# A minibinder against a class 1 chitin synthase

A lysine projecting from a helix was the landmark of this site, and the starting binder laid a helix of its own against it. The target was a class 1 chitin synthase from Mucorineae fungi, or possibly one domain of it, and the binder had 81 residues. Every structure here, and every gain, loss or lack of change, is a computed estimate and not a measurement.

Target sequence: MPPNIILAAPNSTTSSSLVTPASKKDEDQVFTWNEVYHYVSTNQIKSIHRNKQVQTVYNQWMKDTLSKYGSIENYLLSTKLHFKPIEDKNRPPVIILPNDFPYSVEEGIKHILLWSQIPLSQSYIEEILEANYGSKTYEWVYFVNPPEIQSVRKLPHVHVFMRQHIN

Starting binder: QYVKSDKEIVQERIEEHKAFLREAIESEPEAAEAAARLLALMEKYNGFPGEEASEEDREEVMRLLEELFDKSKMAEYLQRD

Predicted structure:
Amino acid sequence: MPPNIILAAPNSTTSSSLVTPASKKDEDQVFTWNEVYHYVSTNQIKSIHRNKQVQTVYNQWMKDTLSKYGSIENYLLSTKLHFKPIEDKNRPPVIILPNDFPYSVEEGIKHILLWSQIPLSQSYIEEILEANYGSKTYEWVYFVNPPEIQSVRKLPHVHVFMRQHIN
Amino acid sequence: QYVKSDKEIVQERIEEHKAFLREAIESEPEAAEAAARLLALMEKYNGFPGEEASEEDREEVMRLLEELFDKSKMAEYLQRD
């Protein structure tokens, strides 16, 4: 089964803008909510990226972590991801963490990760987000990396962007 | 659904890193020597050298990782996590 690329329903008329996928021109771009929503909803997740400063810190952290722990998965399982046993495979334990190296999004947008031992269904993701944040308070979009990227990754996780509703 | 142990998850990731290095050796001429040297270290330690490895090997891994981040798709391979 392919990974779920799961999008929140649009909450207004969407204005489509053409963004060329080959552009790498602005390493310091700050993505607005509308841009994030557009790129996630149209499966253009590679268009969203970290700014230069955060990317530099992330790259150095990655090198250090690989050198010390042997893999990023070993780091995570040793230090952050202490899963409880799975009692219901349809509802596995989920650990919610902020992304320590978030993509370059405007102030007010949270970038969080949902970690699990087995892939999460769309309905369960919605249940988790509703229980922890609430759709009356927050709007959200989320994605799982495409299979070609995800096949090199061994710990399932869902990227979530969310913000409080604008009055 | 089968749930992999922590050891299995880590071992599979180590094998994926080795596979990436083998592909770099074959397809990225400017990175090939560094990739071959890092692969040799990963074979020696069955993964990246940790605290148990000699200081020389740990320093070499750091130099090789920095070189591969510059010369290969290693950064792209790792950046999306």

The landmark, target Lys63, faced the binder's third helix. The first helix lay along target Glu73, Asn74 and Leu77, and the binder's C-terminal end approached Arg50 and Val152. Each mutant carried one swap in the binder and was compared with the parent sequence, meaning the best design up to that point.

## 1. Ser54Pro

Binder Ser54 sat in a loop and made no lasting contact with the target. Computed against the parent sequence, Ser54Pro was positive for binding, and it was carried forward.

Proline did not engage the target either. Elsewhere, binder Gln79 gained a backbone hydrogen bond to target Gln55 and contact with Asn59, while binder Arg13 drew near the like-charged Arg153. Proline restricts the backbone and may have steadied the loop, but no local contact explained the gain.

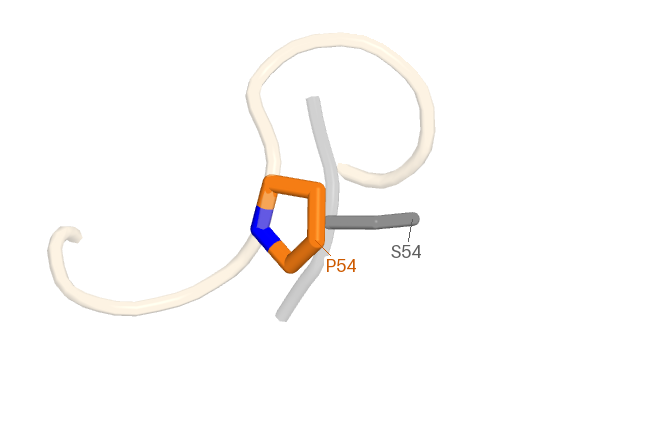
Ser54Pro, with no target residue near enough to draw; in close-ups the old side chain is gray, the new one orange and target residues blue. Here and below, any dashes link polar atoms that lie close in one sampled model; the text follows the consensus of the predictions, so the two can differ.

## 2. Leu65Ile

Binder Leu65, in the third helix, rested against target Lys63 and Leu66. Leu65Ile was predicted to benefit binding and joined the parent sequence.

Isoleucine kept both neighbors and also reached Ser67. Moving the branch closer to the backbone probably fitted the same nonpolar bulk better to this target helix. The gain came despite the loss of backbone hydrogen bonds from binder Leu78 to Tyr58 and from Gln79 to Gln55.

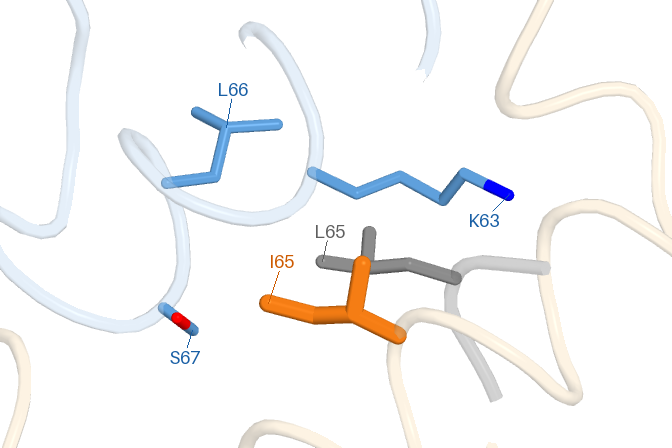
Leu65Ile beside target Lys63, Leu66 and Ser67.

## 3. Arg13Leu

Binder Arg13, in the first helix, lay against target Ser71, Glu73 and Lys154. It formed a salt bridge with Glu73 and a hydrogen bond to the backbone of Ser151, although it sat near the positive Arg153. On this prediction, Arg13Leu would make binding much weaker, and the parent sequence stood.

The mutant could not be placed reliably on the target. Leucine offers neither a charge nor a side-chain hydrogen-bond donor, so the loss of those polar links was a likely cause.

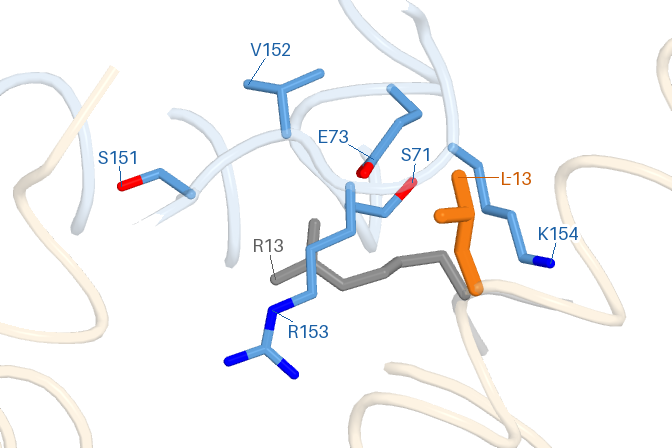
Arg13Leu with target Ser71, Glu73 and the stretch from Ser151 to Lys154.

## 4. Asp6Asn

Binder Asp6, early in the first helix, touched target Leu77. Asp6Asn left predicted binding essentially unchanged and was not kept.

Asparagine made the same contact. The two side chains are similar in shape, and the negative charge apparently contributed little beside a leucine.

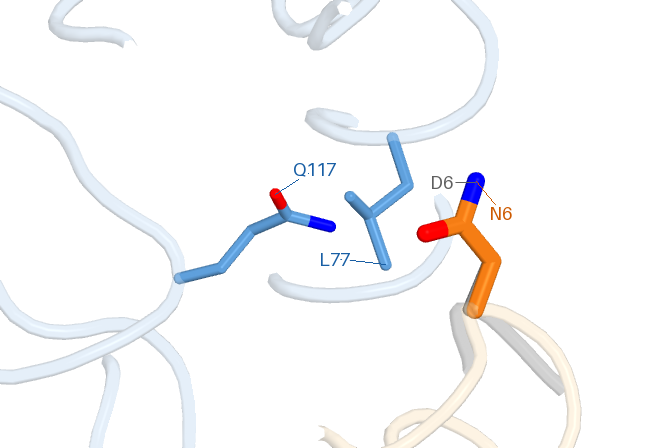
Asp6Asn near target Leu77 and Gln117.

## 5. Gln79Gly

Binder Gln79, in the C-terminal tail, only grazed target Tyr58, Ile149 and Ser151. The Gln79Gly change helped binding in the model and entered the parent sequence.

The glycine backbone formed a hydrogen bond to Ser151, and neighboring Arg80 gained a backbone-to-backbone hydrogen bond with target Ile149. Farther away, binder His17 bonded to the backbone of Gly70 and Val3 met Gln117, while Tyr77 lost its packing against Arg153. Glycine's small size and flexibility probably let the tail settle against the target loop.

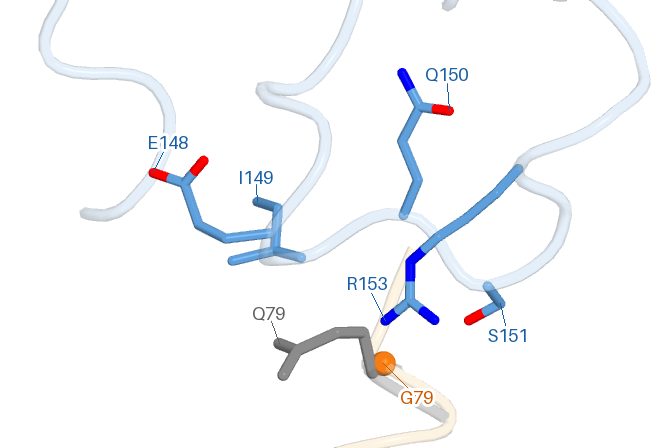
Gln79Gly beside target Glu148, Ile149, Gln150, Ser151 and Arg153.

## 6. Arg13Pro

Binder Arg13 still linked target Glu73 to the backbone of Ser151. Computed against the parent sequence, Arg13Pro was strongly negative for binding and was discarded.

Proline touched Glu73 and Lys154 but made neither polar link. Binder Glu16 also lost a salt bridge to Arg153, Val3 left Gln117, and Leu78 left target Met62. As with leucine, the missing arginine head group probably mattered, and proline may also have distorted the helix.

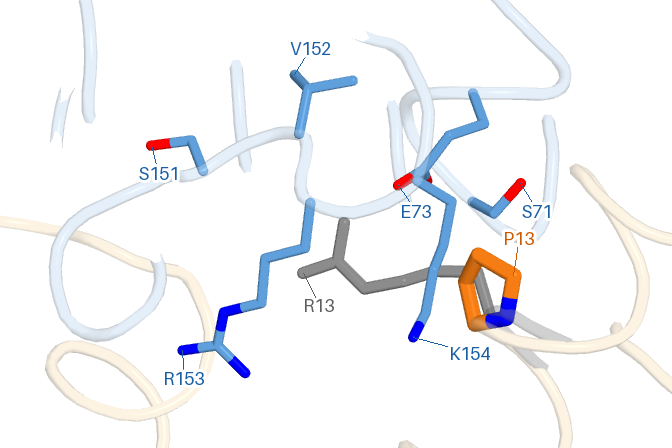
Arg13Pro with target Ser71, Glu73 and Ser151 through Lys154.

## 7. Phe69Tyr

Binder Phe69, in the third helix, leaned on target Lys63. Phe69Tyr was likely neutral for binding, according to the model, and phenylalanine stayed.

Tyrosine preserved the contact. Either ring could lie against the lysine's hydrocarbon chain, and the added hydroxyl found no steady partner.

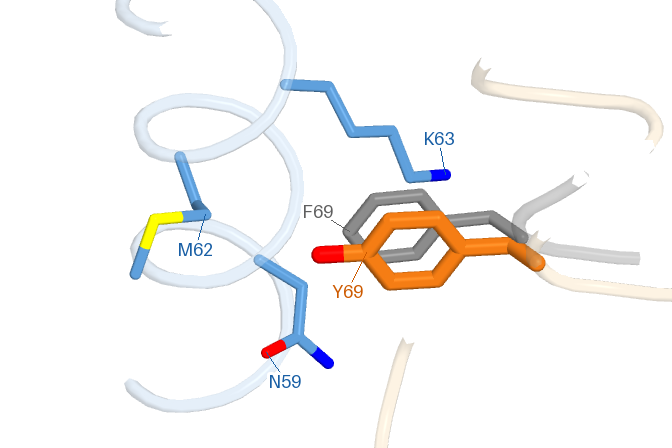
Phe69Tyr near target Asn59, Met62 and Lys63.

## 8. Glu66Tyr

Binder Glu66, on the same helix, both lay against target Lys63 and formed a salt bridge with it. On this prediction, Glu66Tyr would make binding far weaker, so it was dropped.

No dependable bound arrangement emerged. Tyrosine removed the countercharge to Lys63 and introduced a bulky ring, and either effect could have been responsible.

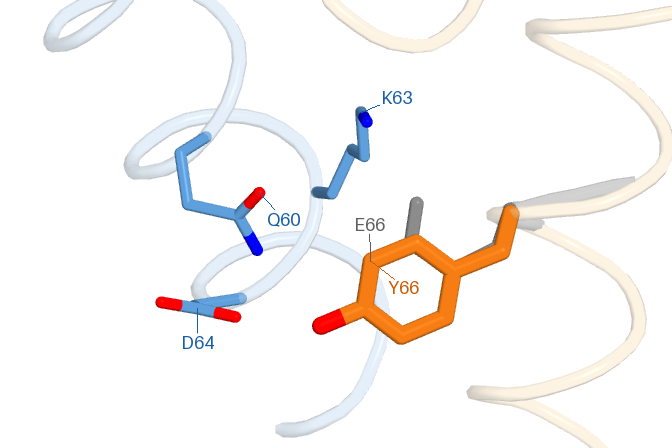
Glu66Tyr laid onto the parent's pose, with target Gln60, Lys63 and Asp64.

## 9. Leu78Phe

Binder Leu78, in the fourth helix, nestled against target Met62 and Leu66, with its backbone hydrogen-bonded to Ser151. Leu78Phe weakened predicted binding and was not adopted.

Phenylalanine kept these contacts, but its surroundings shifted. Binder Gly79 lost its bond to Ser151, Phe48 left Ser67, and Arg80 traded packing on Ile149 for contacts with Ile45 and Lys46. The larger, flatter side chain probably fitted this nonpolar patch less well and displaced the tail.

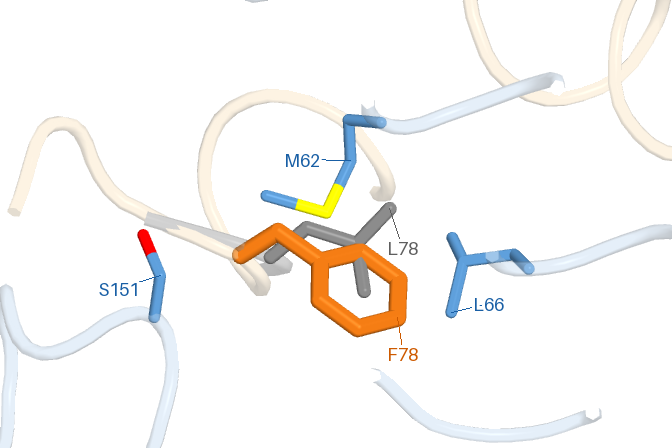
Leu78Phe against target Met62, Leu66 and Ser151.

## 10. Glu12Tyr

Binder Glu12, in the first helix, rested on target Lys154. The Glu12Tyr change hurt modelled binding severely, and the parent sequence was retained.

Tyrosine still touched Lys154, but binder Arg13 shifted its packing from Lys154 to Arg153. The Glu16 salt bridge to Arg153 disappeared, as did the Arg80 hydrogen bond to the backbone of Lys46. An acid probably suited this positively charged loop better than a large neutral ring, even without a salt bridge of its own.

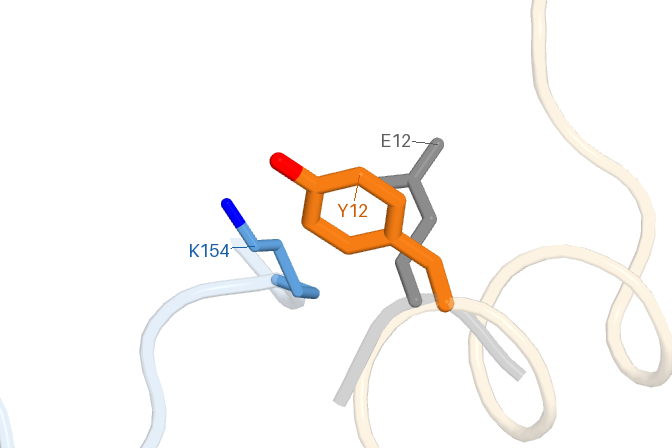
Glu12Tyr beside target Lys154.

## 11. Asp81Glu

Binder Asp81, the last residue, hydrogen-bonded to target Asn145, His157 and His159. Further bonds involving backbone atoms tied it to Arg50, Ile149 and Ser151. Computed against the parent sequence, Asp81Glu was flat for binding and was not carried forward.

Glutamate preserved this network with somewhat different packing, suggesting that the site had room for either acid. Binder Glu16 lost its salt bridge to Arg153 here too, so that loss alone was unlikely to explain the earlier large declines.

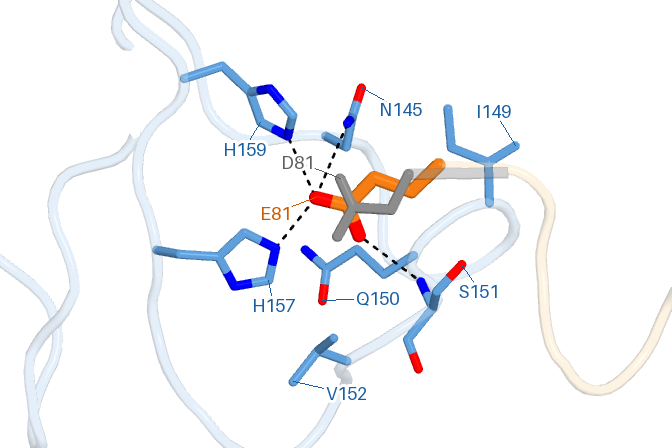
Asp81Glu among target Asn145, Ile149 through Val152, His157 and His159.

## 12. Arg13Asn

Binder Arg13 paired its charge with target Glu73 while reaching across to Ser151. Arg13Asn was predicted to be detrimental to binding, and arginine remained.

Asparagine touched Ser71 and hydrogen-bonded to Glu73, but no longer reached Ser151 or Lys154. Binder Glu12 gained a salt bridge to Lys154, while Glu16 lost its bridge to Arg153 and Ile9 left Leu155. The penalty was milder than with leucine or proline, suggesting that a neutral hydrogen bond partly replaced the arginine's charge and reach.

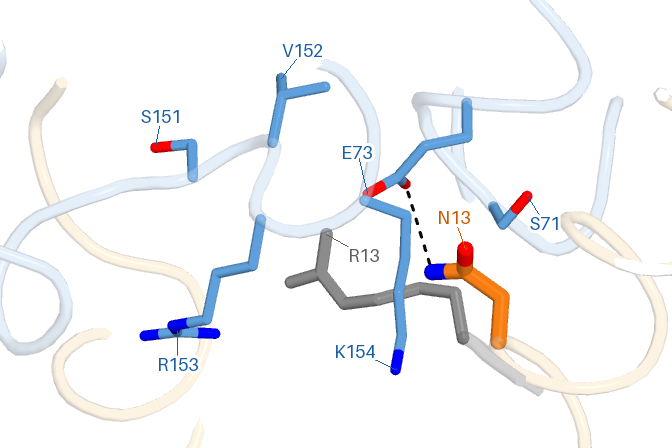
Arg13Asn with target Ser71, Glu73 and the Ser151 to Lys154 segment.

## 13. Leu78Ala

Binder Leu78 covered the patch formed by target Met62 and Leu66. On this prediction, Leu78Ala would make binding much weaker, and it was set aside.

The model found no convincing position for this mutant. A methyl group was probably too small to cover the patch. Together with the phenylalanine result, this pointed to a preference for leucine's size and shape.

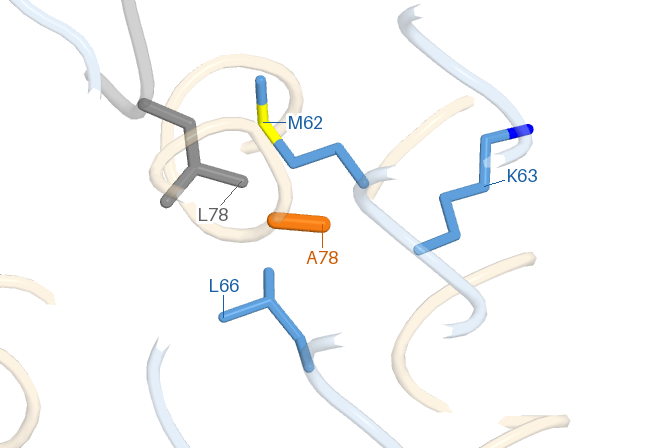
Leu78Ala laid onto the parent's pose, with target Met62, Lys63 and Leu66.

## 14. Glu16Tyr

Binder Glu16, in the first helix, formed salt bridges with target Arg153 and Lys154. Glu16Tyr sharply weakened predicted binding and was not kept.

The mutant's placement on the target was too uncertain to interpret. Tyrosine could supply neither bridge, and losing the acid may also have left binder Arg13 less shielded from Arg153. Its bulk could have added to the penalty.

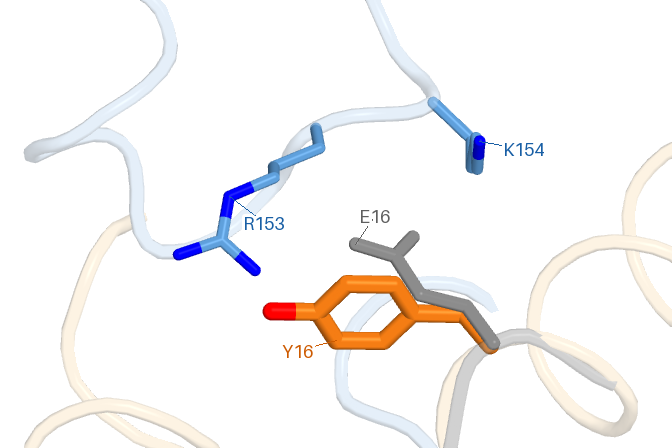
Glu16Tyr laid onto the parent's pose, with target Arg153 and Lys154.

## 15. Val10Ile

Binder Val10, in the first helix, touched target Asn74. The Val10Ile change was neutral for computed binding, and valine stayed.

Isoleucine reached Leu77 as well as Asn74. The extra carbon was accommodated, but the added contact brought no evident benefit.

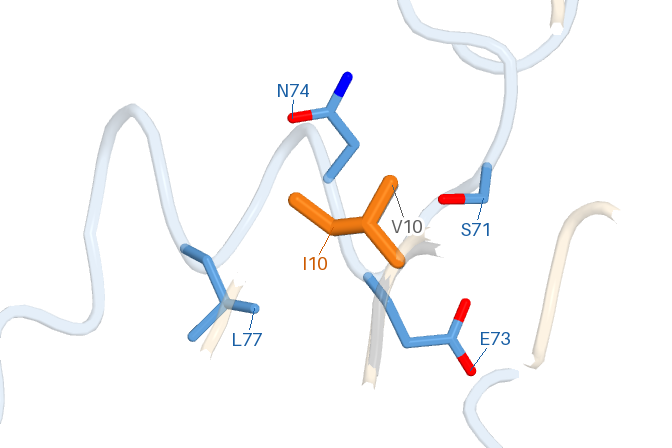
Val10Ile near target Ser71, Glu73, Asn74 and Leu77.

## What the predictions favored

The best design combined Ser54Pro, Leu65Ile and Gln79Gly. It was predicted to bind far better than the starting design, and its interface was modelled with confidence.

Final binder: QYVKSDKEIVQERIEEHKAFLREAIESEPEAAEAAARLLALMEKYNGFPGEEAPEEDREEVMRLIEELFDKSKMAEYLGRD

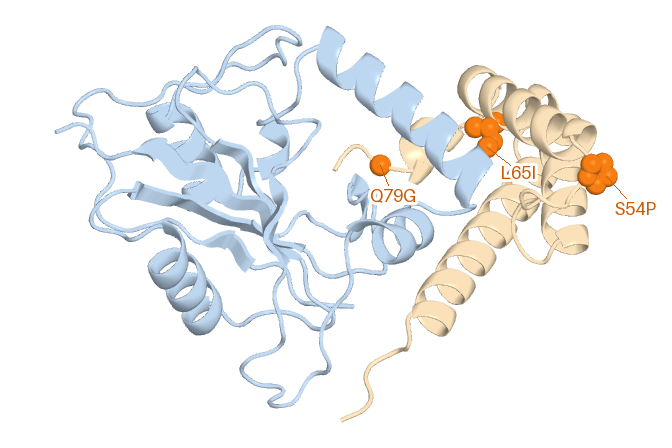
The final complex, with the target pale blue, the binder pale orange and the side chains that differ from the start shown as orange spheres.

The predictions favored complementary charges: binder Arg13 against target Glu73, Glu66 against Lys63, and Glu12 and Glu16 beside the Arg153–Lys154 loop. They also favored well-fitted aliphatic side chains on the target helix, with binder Leu78 on Met62 and Leu66, and Ile65 spanning Lys63, Leu66 and Ser67.

In the tail, they preferred glycine at binder position 79, where the backbone met target Ser151, and accepted either acid at 81, near Asn145, His157 and His159. Proline was preferred at 54, away from the interface. Positions 6, 10 and 69 tolerated conservative swaps without gain. The changes to avoid, on these predictions, were removing the long, charged side chain at 13, putting tyrosine in place of the acids at 12, 16 or 66, and shrinking or enlarging the leucine at 78.